The outer-membrane lipoprotein LolB of Thiobacillus denitrificans poses a problem of mixed chemistry. The site considered here is mostly β-strand, with leucines and valines lying among charged side chains and an acidic loop nearby. A binder has to cover the nonpolar groups while compensating the polar ones for the water they lose.

Target sequence: CATVAPPPQAAIPVPLADAWTLQGRLGVQTERESLSGQIRWQHGGGVDQVLLTSPLGQGVARIVRDPEGVSLELPGQPVRRATDVDTLTRDALGYELPVAGLAWWIQARPDPLREAAVALGDDGRPARIVQDGWTIDYLQYGADARPRKLVVSRAGLEIRLVADSWQSAP

Starting nanobody: EVQLVESGGGLVQPGGSLTLSCAASGFTFSSYDMAWYRQAPGKKRELVAGIDTDGSTRYMDSVKGRFTISRDNAKNSVYLQMNSLRAEDTAVYYCAAYDDRDLALKYWGQGTLVTVSS

A model of the two together, with the target as the first chain:
């Protein structure tokens, strides 16, 4: 084994945080249309608060998910409430936003309560997760070892996410 | 009109090599992240390799050490050098372009067939 390359250095593990704020950009392609915008996501204490804005910064939707359910508010409309965020976002926005799964996938983990397939990249970090009928491709990790660019897709829907900043909660 | 045109596919024996090329037009190539995907018969399309606008690369573990992605912004092209090919690498290979600034903009090529067979 004289010419064997040294073992690859262990990849820096993807950090996991119980609370965080993410600011980023979102692109959505459906069979009929393409949409772009920005996302501000505050996660912690069993609560997800997601603000979607247009590219010009105008509010498009505010989503709150907590243990009792999910609410969604569109400008000038009454708050809508449901138990399932995927159905609520599909009905109100025209596409599913899988907030429950994304809370794990944005940290390069599957939701631990359900089966998943994980394929690793050459750095030992996830390159693809398949869970709940979604495929998550990790196109880039940042210097902090957190996913920076990912694509979340299923038949007829592709969501591209770029995390522009990430802050663990103080 | 945006076009991505793959070339370089073909029939090759196990252990052989191929270079795939993807020529892009109709957009500002240097502002796009580029990737190669592949789809084997009866399987879902899967990421093979990616290269972003600053040249950072990422590979699936299954192709580690065998495939190399590169880009040439002057020629508006992305390449996939495939070495030590195996039967399981048989697939249609697709070039994809992701706009780094407007995330709703993504384009696919038509694909090029790679067959690894003795």
């Amino acid at each position: 084994c004289a010419t064997v390359a040294p073992p690859p250095q262990a990849a820096i593990p993807v950090p996991l945080a119980d609370a965080w704020t993410l600011q980023g950009r979102l692109g959505v392609q459906t069979e009929r249309e393409s949409l772009s915008g920005q996302i501000r996501w505050q996660h912690g204490g069993g609560v997800d608060q997601v603000l979607l804005t247009s590219p010009l910064g105008q509010g498009v939707a505010r989503i709150v998910r907590d243990p009792e359910g999910v609410s969604l508010e569109l400008p000038g409309q009454p708050v809508r409430r449901a138990t399932d965020v995927d159905t609520l976002t599909r009905d109100a926005l025209g596409y599913e936003l899988p907030v429950a799964g994304l809370a794990w996938w944005i940290q390069a983990r599957p939701d631990p309560l359900r089966e998943a397939a994980v394929a690793l990249g050459d750095d030992g970090r996830p390159a693809r997760i398949v869970q709940d009928g979604w495929t998550i491709d990790y196109l880039q990790y940042g210097a902090d070892a957190r996913p920076r660019k990912l694509v979340v897709s299923r038949a007829g829907l592709e969501i591209r996410l770029v995390a522009d900043s990430w802050q663990s909660a103080p | 009109e945006v076009q991505l045109v793959e070339s370089g596919g073909g029939l090759v024996q196990p252990g052989g090599s191929l270079t795939l090329s993807c020529a892009a037009s109709g957009f500002t190539f240097s502002s796009y992240d580029m990737a190669w995907y592949r789809q084997a018969p009866g399987k879902k399309r899967e990421l093979v390799a990616g290269i972003d606008t600053d040249g950072s690369t990422r590979y699936m573990d299954s192709v580690k050490g065998r495939f190399t992605i590169s880009r040439d912004n002057a020629k508006n092209s992305v390449y996939l050098q495939m070495n030590s090919l195996r039967a399981e690498d048989t697939a249609v290979y697709y070039c994809a372009a992701y706009d780094d600034r407007d995330l709703a903009l993504k384009y696919w090529g038509q694909g090029t067939l790679v067959t690894v067979s003795s």

All structures and binding effects here are computed estimates that only experiments could confirm. Numbering is sequential along each chain, with no antibody scheme.

Initially, the binder's CDR2 and neighbouring framework meet the target around Asp122 and Leu139. CDR1 reaches target Lys149, and CDR3 lies across the strands carrying target Arg25 and Arg160. Each variant mutates the binder, starting from the best design so far.

## Variant 1

The pair p.Asp33Glu + p.Tyr59Asn is predicted to bind worse. In CDR1, the longer Glu33 keeps the salt bridge to target Lys149 and adds one to Arg160. In CDR2, Asn59 hydrogen-bonds to target Asp122 but loses the tyrosine's packing against it. The new polar contacts may not repay that loss.

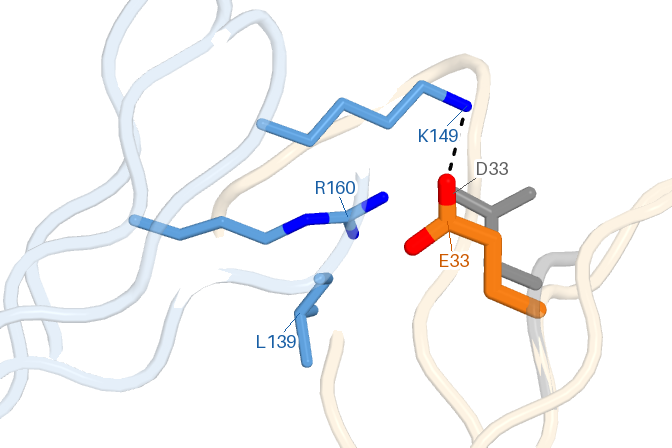
The p.Asp33Glu site near target Lys149 and Arg160, with the old side chain gray, the new one orange and target residues blue. Here and below, any dashes link polar atoms that lie close in one sampled model; the text follows the consensus of the predictions, so the two can differ.

## Variant 2

In CDR3, p.Asp100Leu + p.Leu103Trp + p.Ala104Trp is predicted to be very harmful. Originally, Asp100 pairs with target Lys149, Leu103 nestles against target Leu26 and Val162, and Ala104 touches target Ser34 and Leu35. The variant cannot be placed reliably, perhaps because of the lost charge or the bulk of two tryptophans.

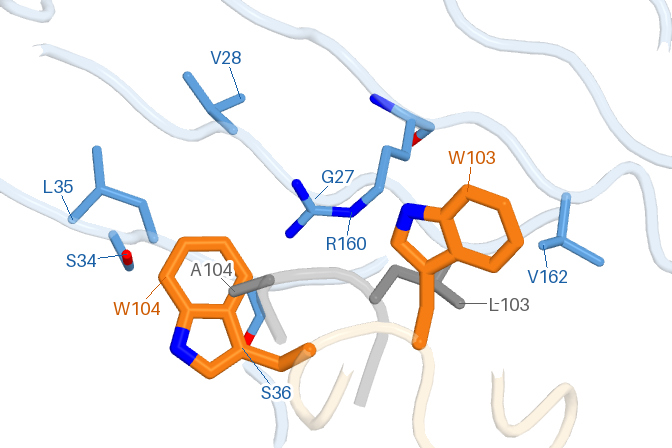
The p.Leu103Trp + p.Ala104Trp sites with target Ser34, Leu35, Arg160 and Val162.

## Variant 3

With p.Asp33Leu + p.Arg101Asp, the nanobody is predicted to bind much worse. Leucine cannot make Asp33's salt bridge to target Lys149, while CDR3's Arg101 only grazes target Arg25 before its charge is reversed. No dependable complex emerges to show which change matters.

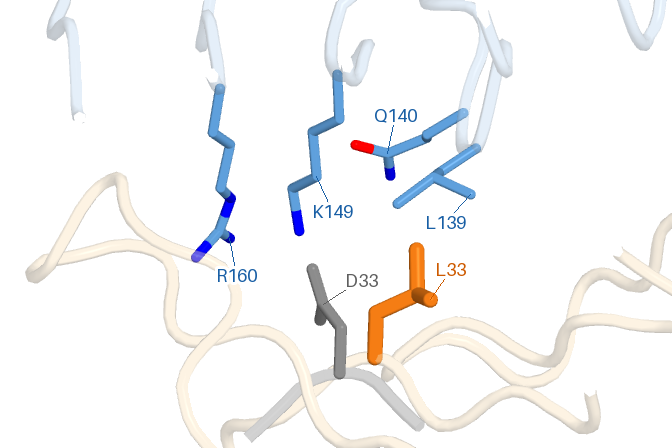
The p.Asp33Leu site with target Leu139 and Lys149.

## Variant 4

The combination p.Ser31Thr + p.Leu105Lys is predicted to be helpful and becomes the best design so far. Position 31 in CDR1 makes no stable target contact with either side chain, and position 105 in CDR3 only brushes target Arg160 before and after. Binder Tyr59 gains a backbone hydrogen bond to target Asp122, but the local contacts do not explain the improvement.

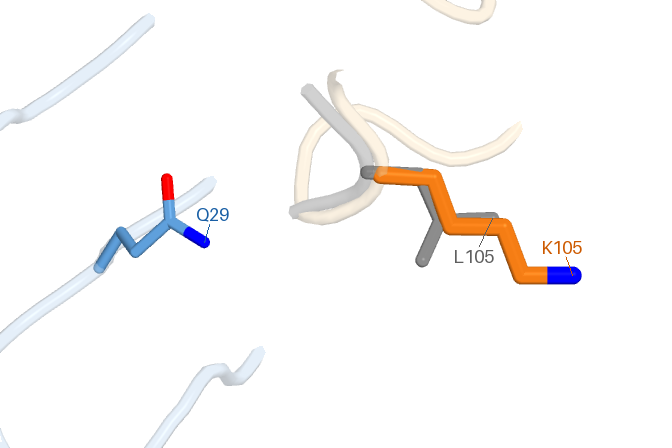
The p.Leu105Lys site with target Gln29.

## Variant 5

Introducing p.Arg58Met + p.Tyr59Arg + p.Lys105Tyr is predicted to be strongly harmful. Methionine cannot reproduce CDR2 Arg58's salt bridge to target Asp123 or its hydrogen bonds to the loop backbone. Tyr59's ring against target Asp122 also disappears, whereas Lys105 has little contact to lose. Disruption of CDR2 is plausible, although the new placement is uncertain.

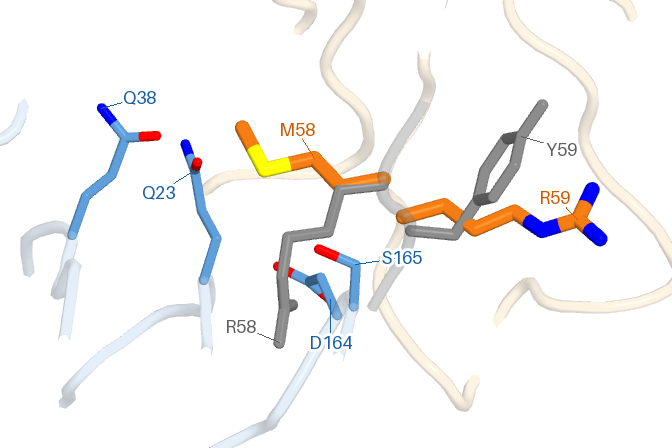
The p.Arg58Met + p.Tyr59Arg sites, with the old binder overlaid on the new pose, and target Gln23, Gln38 and Asp164.

## Variant 6

The CDR3 variant p.Tyr98Phe + p.Asp100Trp + p.Lys106His is predicted to bind worse. Phe98 still rests on target Leu139 but leaves Arg160. Trp100 exchanges a salt bridge with target Lys149 for packing, and His106 replaces one with target Glu158 by a hydrogen bond. The added nonpolar contact apparently fails to offset the combined losses.

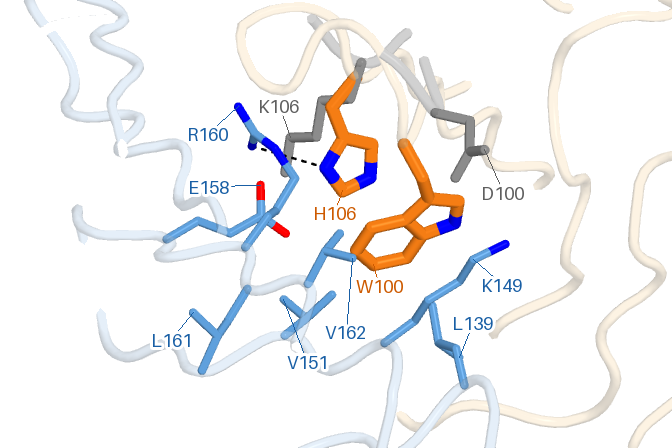
The p.Asp100Trp + p.Lys106His sites with target Lys149, Glu158 and Arg160.

## Variant 7

Also in CDR3, p.Asp99Thr + p.Asp100Glu is predicted to be harmful. Position 99 loses its backbone hydrogen bond to target Arg160. Glu100 adds salt bridges to target Arg25 and Arg148 but approaches the target's Asp164. Repulsion or the lost backbone bond may outweigh the extra ion pairs.

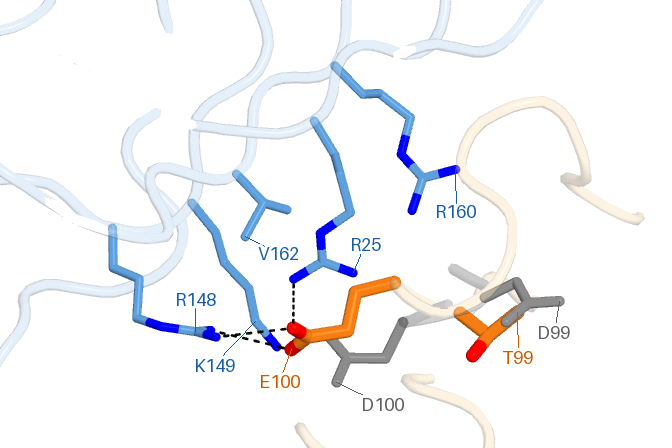
The p.Asp99Thr + p.Asp100Glu sites with target Arg25, Arg148, Lys149 and Arg160.

## Variant 8

Carrying p.Asp33Phe + p.Leu103Pro, the nanobody is predicted to bind better, and both mutations go forward. Phe33 gives up the salt bridge to target Lys149 and lies against Leu139, a suitable partner for an aromatic ring. Pro103 retains contact with target Arg25, Leu26 and Arg160 but loses Val162. Binder Tyr98 now reaches target Val151, so new packing may account for the gain.

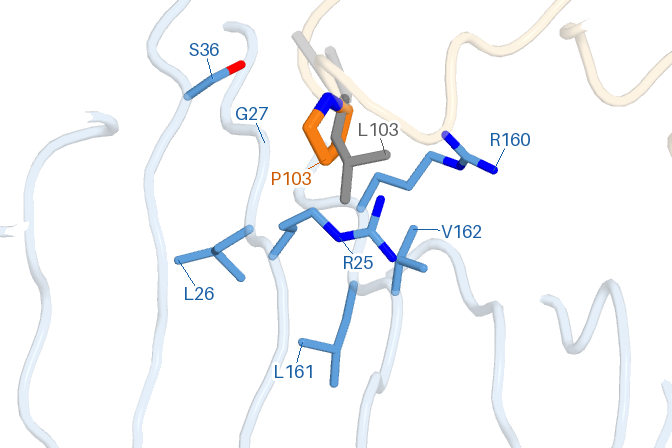
The p.Leu103Pro site with target Arg25, Leu26, Arg160 and Val162.

## Variant 9

The set p.Phe33Asp + p.Pro103Leu + p.Lys106Ser is predicted to bind better and becomes the best design so far. Asp33 recovers its salt bridge to target Lys149, and Leu103 reaches target Leu161 and Val162. Ser106 replaces lysine's salt bridge to target Glu158 with hydrogen bonds to both Glu158 and Gln29. Binder residues 103 and 105 gain backbone hydrogen bonds to target Arg160.

Two mutations are reversions, so comparison with variant 4 isolates p.Lys106Ser as helpful in the prediction. The smaller side chain may let CDR3 settle closer to the strands.

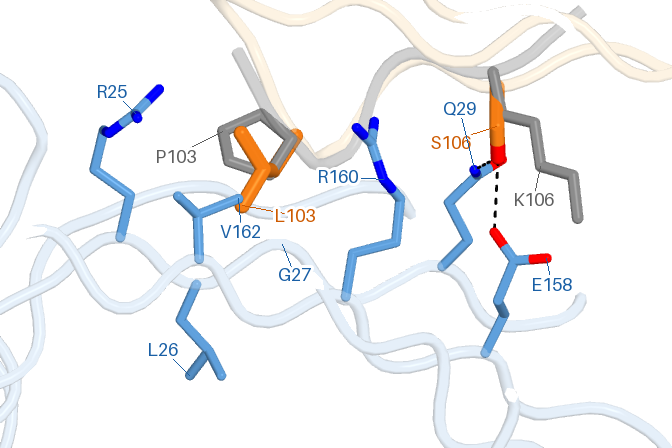
The p.Pro103Leu + p.Lys106Ser sites with target Gln29, Glu158, Arg160 and Val162.

## Variant 10

In CDR2, p.Asp52Gln + p.Arg58Asn is predicted to be harmless but no real improvement, and is not kept. Asn58 still touches target Leu139 but loses arginine's network, including salt bridges to target Asp122 and Asp123. Position 52 exchanges a hydrogen bond to target Gln140 for bonds to Lys149 and the Leu139 backbone, which may compensate.

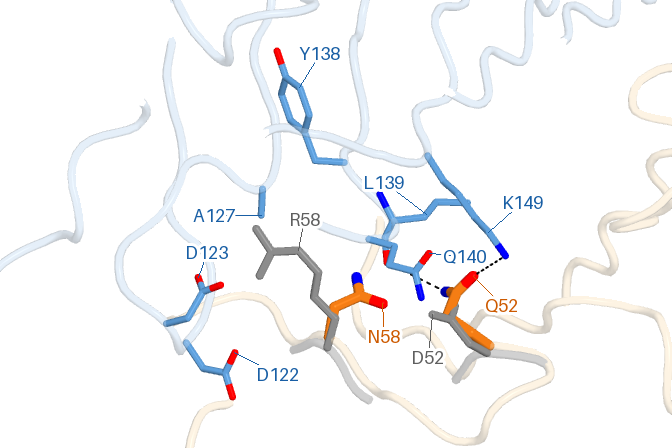
The p.Asp52Gln + p.Arg58Asn sites with target Asp122, Asp123, Leu139 and Gln140.

## Variant 11

With p.Asp102Thr + p.Ser106His, binding is predicted to be much worse. In CDR3, position 102 loses its hydrogen bond to target Ser36. His106 keeps serine's partners, target Gln29 and Glu158, and adds packing, while contacts shift elsewhere. The lost bond or the larger ring may be responsible, but neither clearly explains so large an effect.

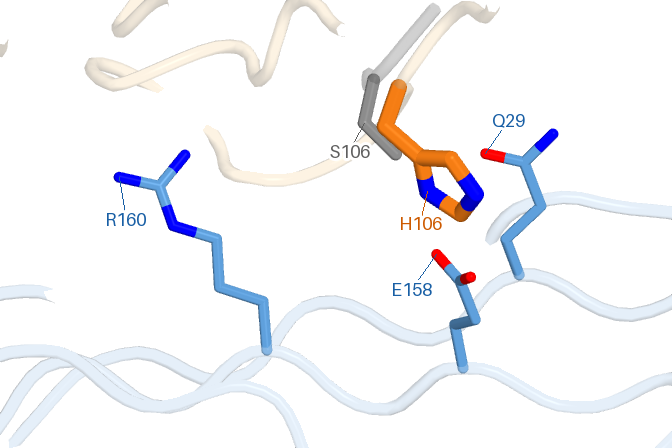
The p.Ser106His site with target Gln29, Glu158 and Arg160.

## Variant 12

Together, p.Asp33Gln + p.Arg58Ile + p.Tyr98Asp are predicted to be very harmful. They remove the charges that pair with target Lys149 and the acidic loop, along with the ring covering target Leu139 and Val151. The resulting complex is unreliable, possibly because all three CDRs lose contacts at once.

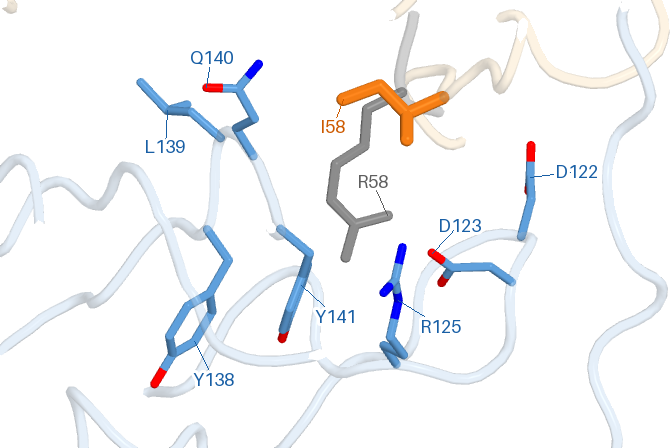
The p.Arg58Ile site with target Asp122, Asp123 and Leu139.

## Variant 13

The variant p.Tyr59Arg + p.Tyr98Glu + p.Leu103Asn is predicted to bind far worse. Beforehand, these positions rest on target Asp122, Leu139 and Leu26, respectively; afterwards, no trustworthy arrangement is found. Charged and polar groups are costly to bury, which may make them poor substitutes here.

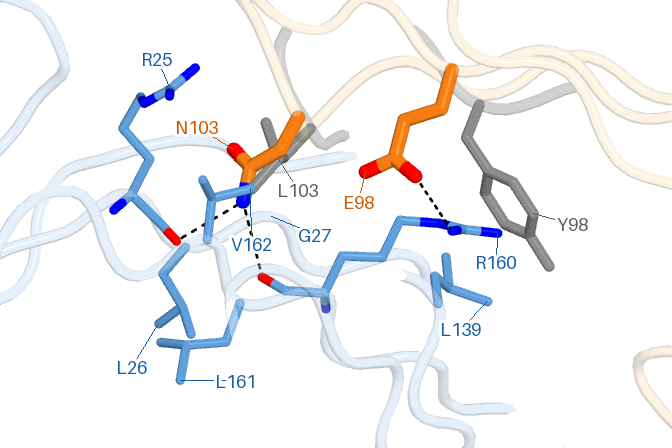
The p.Tyr98Glu + p.Leu103Asn sites with target Leu26, Leu139 and Arg160.

## Variant 14

Combining p.Arg58Asn + p.Arg101Asp + p.Leu103Pro is predicted to be severely harmful. Arg58's charge at the target's acidic loop and Leu103's side chain against target Val162 are removed, and the binder's position becomes uncertain. Asn58 and Pro103 are each tolerated in other company. Asp101 recurs from variant 3, which casts suspicion on it without isolating it.

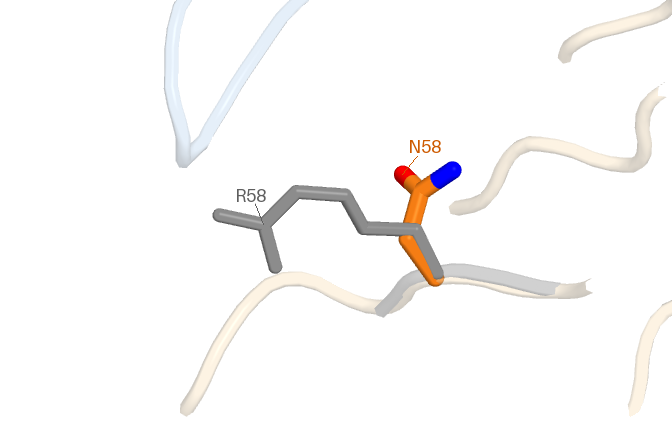
The p.Arg58Asn site, with the old binder overlaid on the new pose and no target residue near enough to draw.

## Variant 15

A nanobody with p.Tyr98Asp + p.Asp100Ile + p.Arg101Glu is predicted to bind worse. Asp98 forms salt bridges to target Lys149 and Arg160 but abandons Leu139 and Val151. Ile100 cannot pair with target Lys149, while Glu101 gains a backbone hydrogen bond to target Arg25. Relocating the acid seems not to make up for the missing ring and two lost backbone bonds to target Arg160.

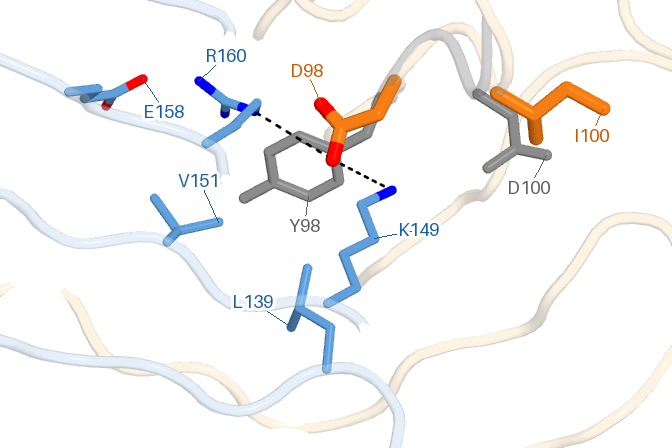
The p.Tyr98Asp + p.Asp100Ile sites with target Leu139, Lys149, Val151 and Arg160.

## Variant 16

The pair p.Leu103Ile + p.Ala104Tyr is predicted to be highly harmful. Isoleucine branches closer to the backbone than the leucine lying against target Leu26, and tyrosine needs much more room than the alanine beside target Ser34 to Ser36. Crowding is a reasonable inference, though there is no reliable structure to confirm it.

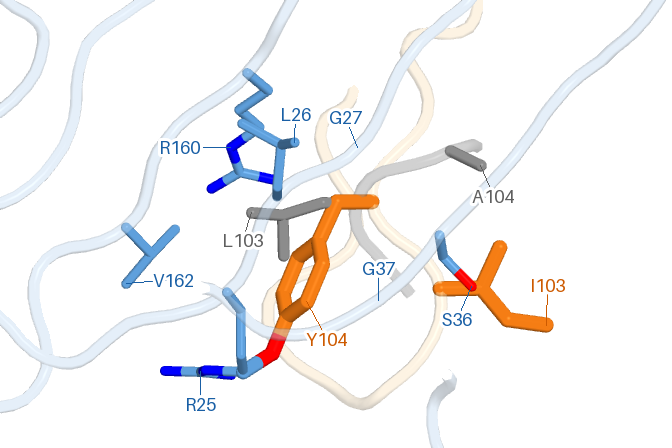
The p.Leu103Ile + p.Ala104Tyr sites with target Leu26, Ser36 and Arg160.

## What the target wants

The best design overall is variant 9, which carries p.Ser31Thr + p.Leu105Lys + p.Lys106Ser relative to the start. It is predicted to bind far better than the starting nanobody, with a confidently modelled interface.

Final sequence: EVQLVESGGGLVQPGGSLTLSCAASGFTFSTYDMAWYRQAPGKKRELVAGIDTDGSTRYMDSVKGRFTISRDNAKNSVYLQMNSLRAEDTAVYYCAAYDDRDLAKSYWGQGTLVTVSS

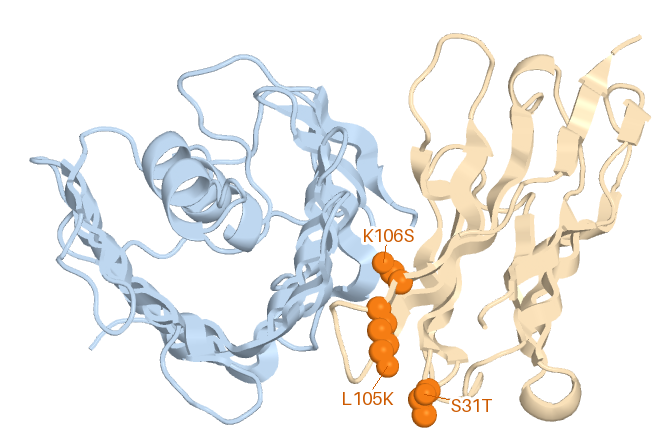
The whole final complex, with the target pale blue, the binder pale orange and side chains that differ from the start as orange spheres.

The predictions favor a CDR3 that combines packing with backbone hydrogen bonds to target Arg25, Gln29 and Arg160. Its preferred side chains are tyrosine at 98, a nonpolar leucine at 103 (proline is tolerated in one setting), a small alanine at 104, and aspartates at 99, 100 and 102. The clearest single lesson is a small hydrogen-bonding serine at 106, facing target Gln29 and Glu158.

Outside CDR3, binder Arg58 and Tyr59 hold the target's acidic loop, although Asn58 serves about as well when accompanied by Gln52. Binder position 33 can offer aspartate to target Lys149 or, alongside binder Pro103, phenylalanine to target Leu139.

The predictions disfavor combinations that put large aromatics at binder position 104 or acids at 98 or 101, or that replace Tyr59 or Asp100. These changes are only seen in groups, so individual blame remains tentative. Additional salt bridges do not reliably improve predicted binding when existing packing or backbone bonds are lost.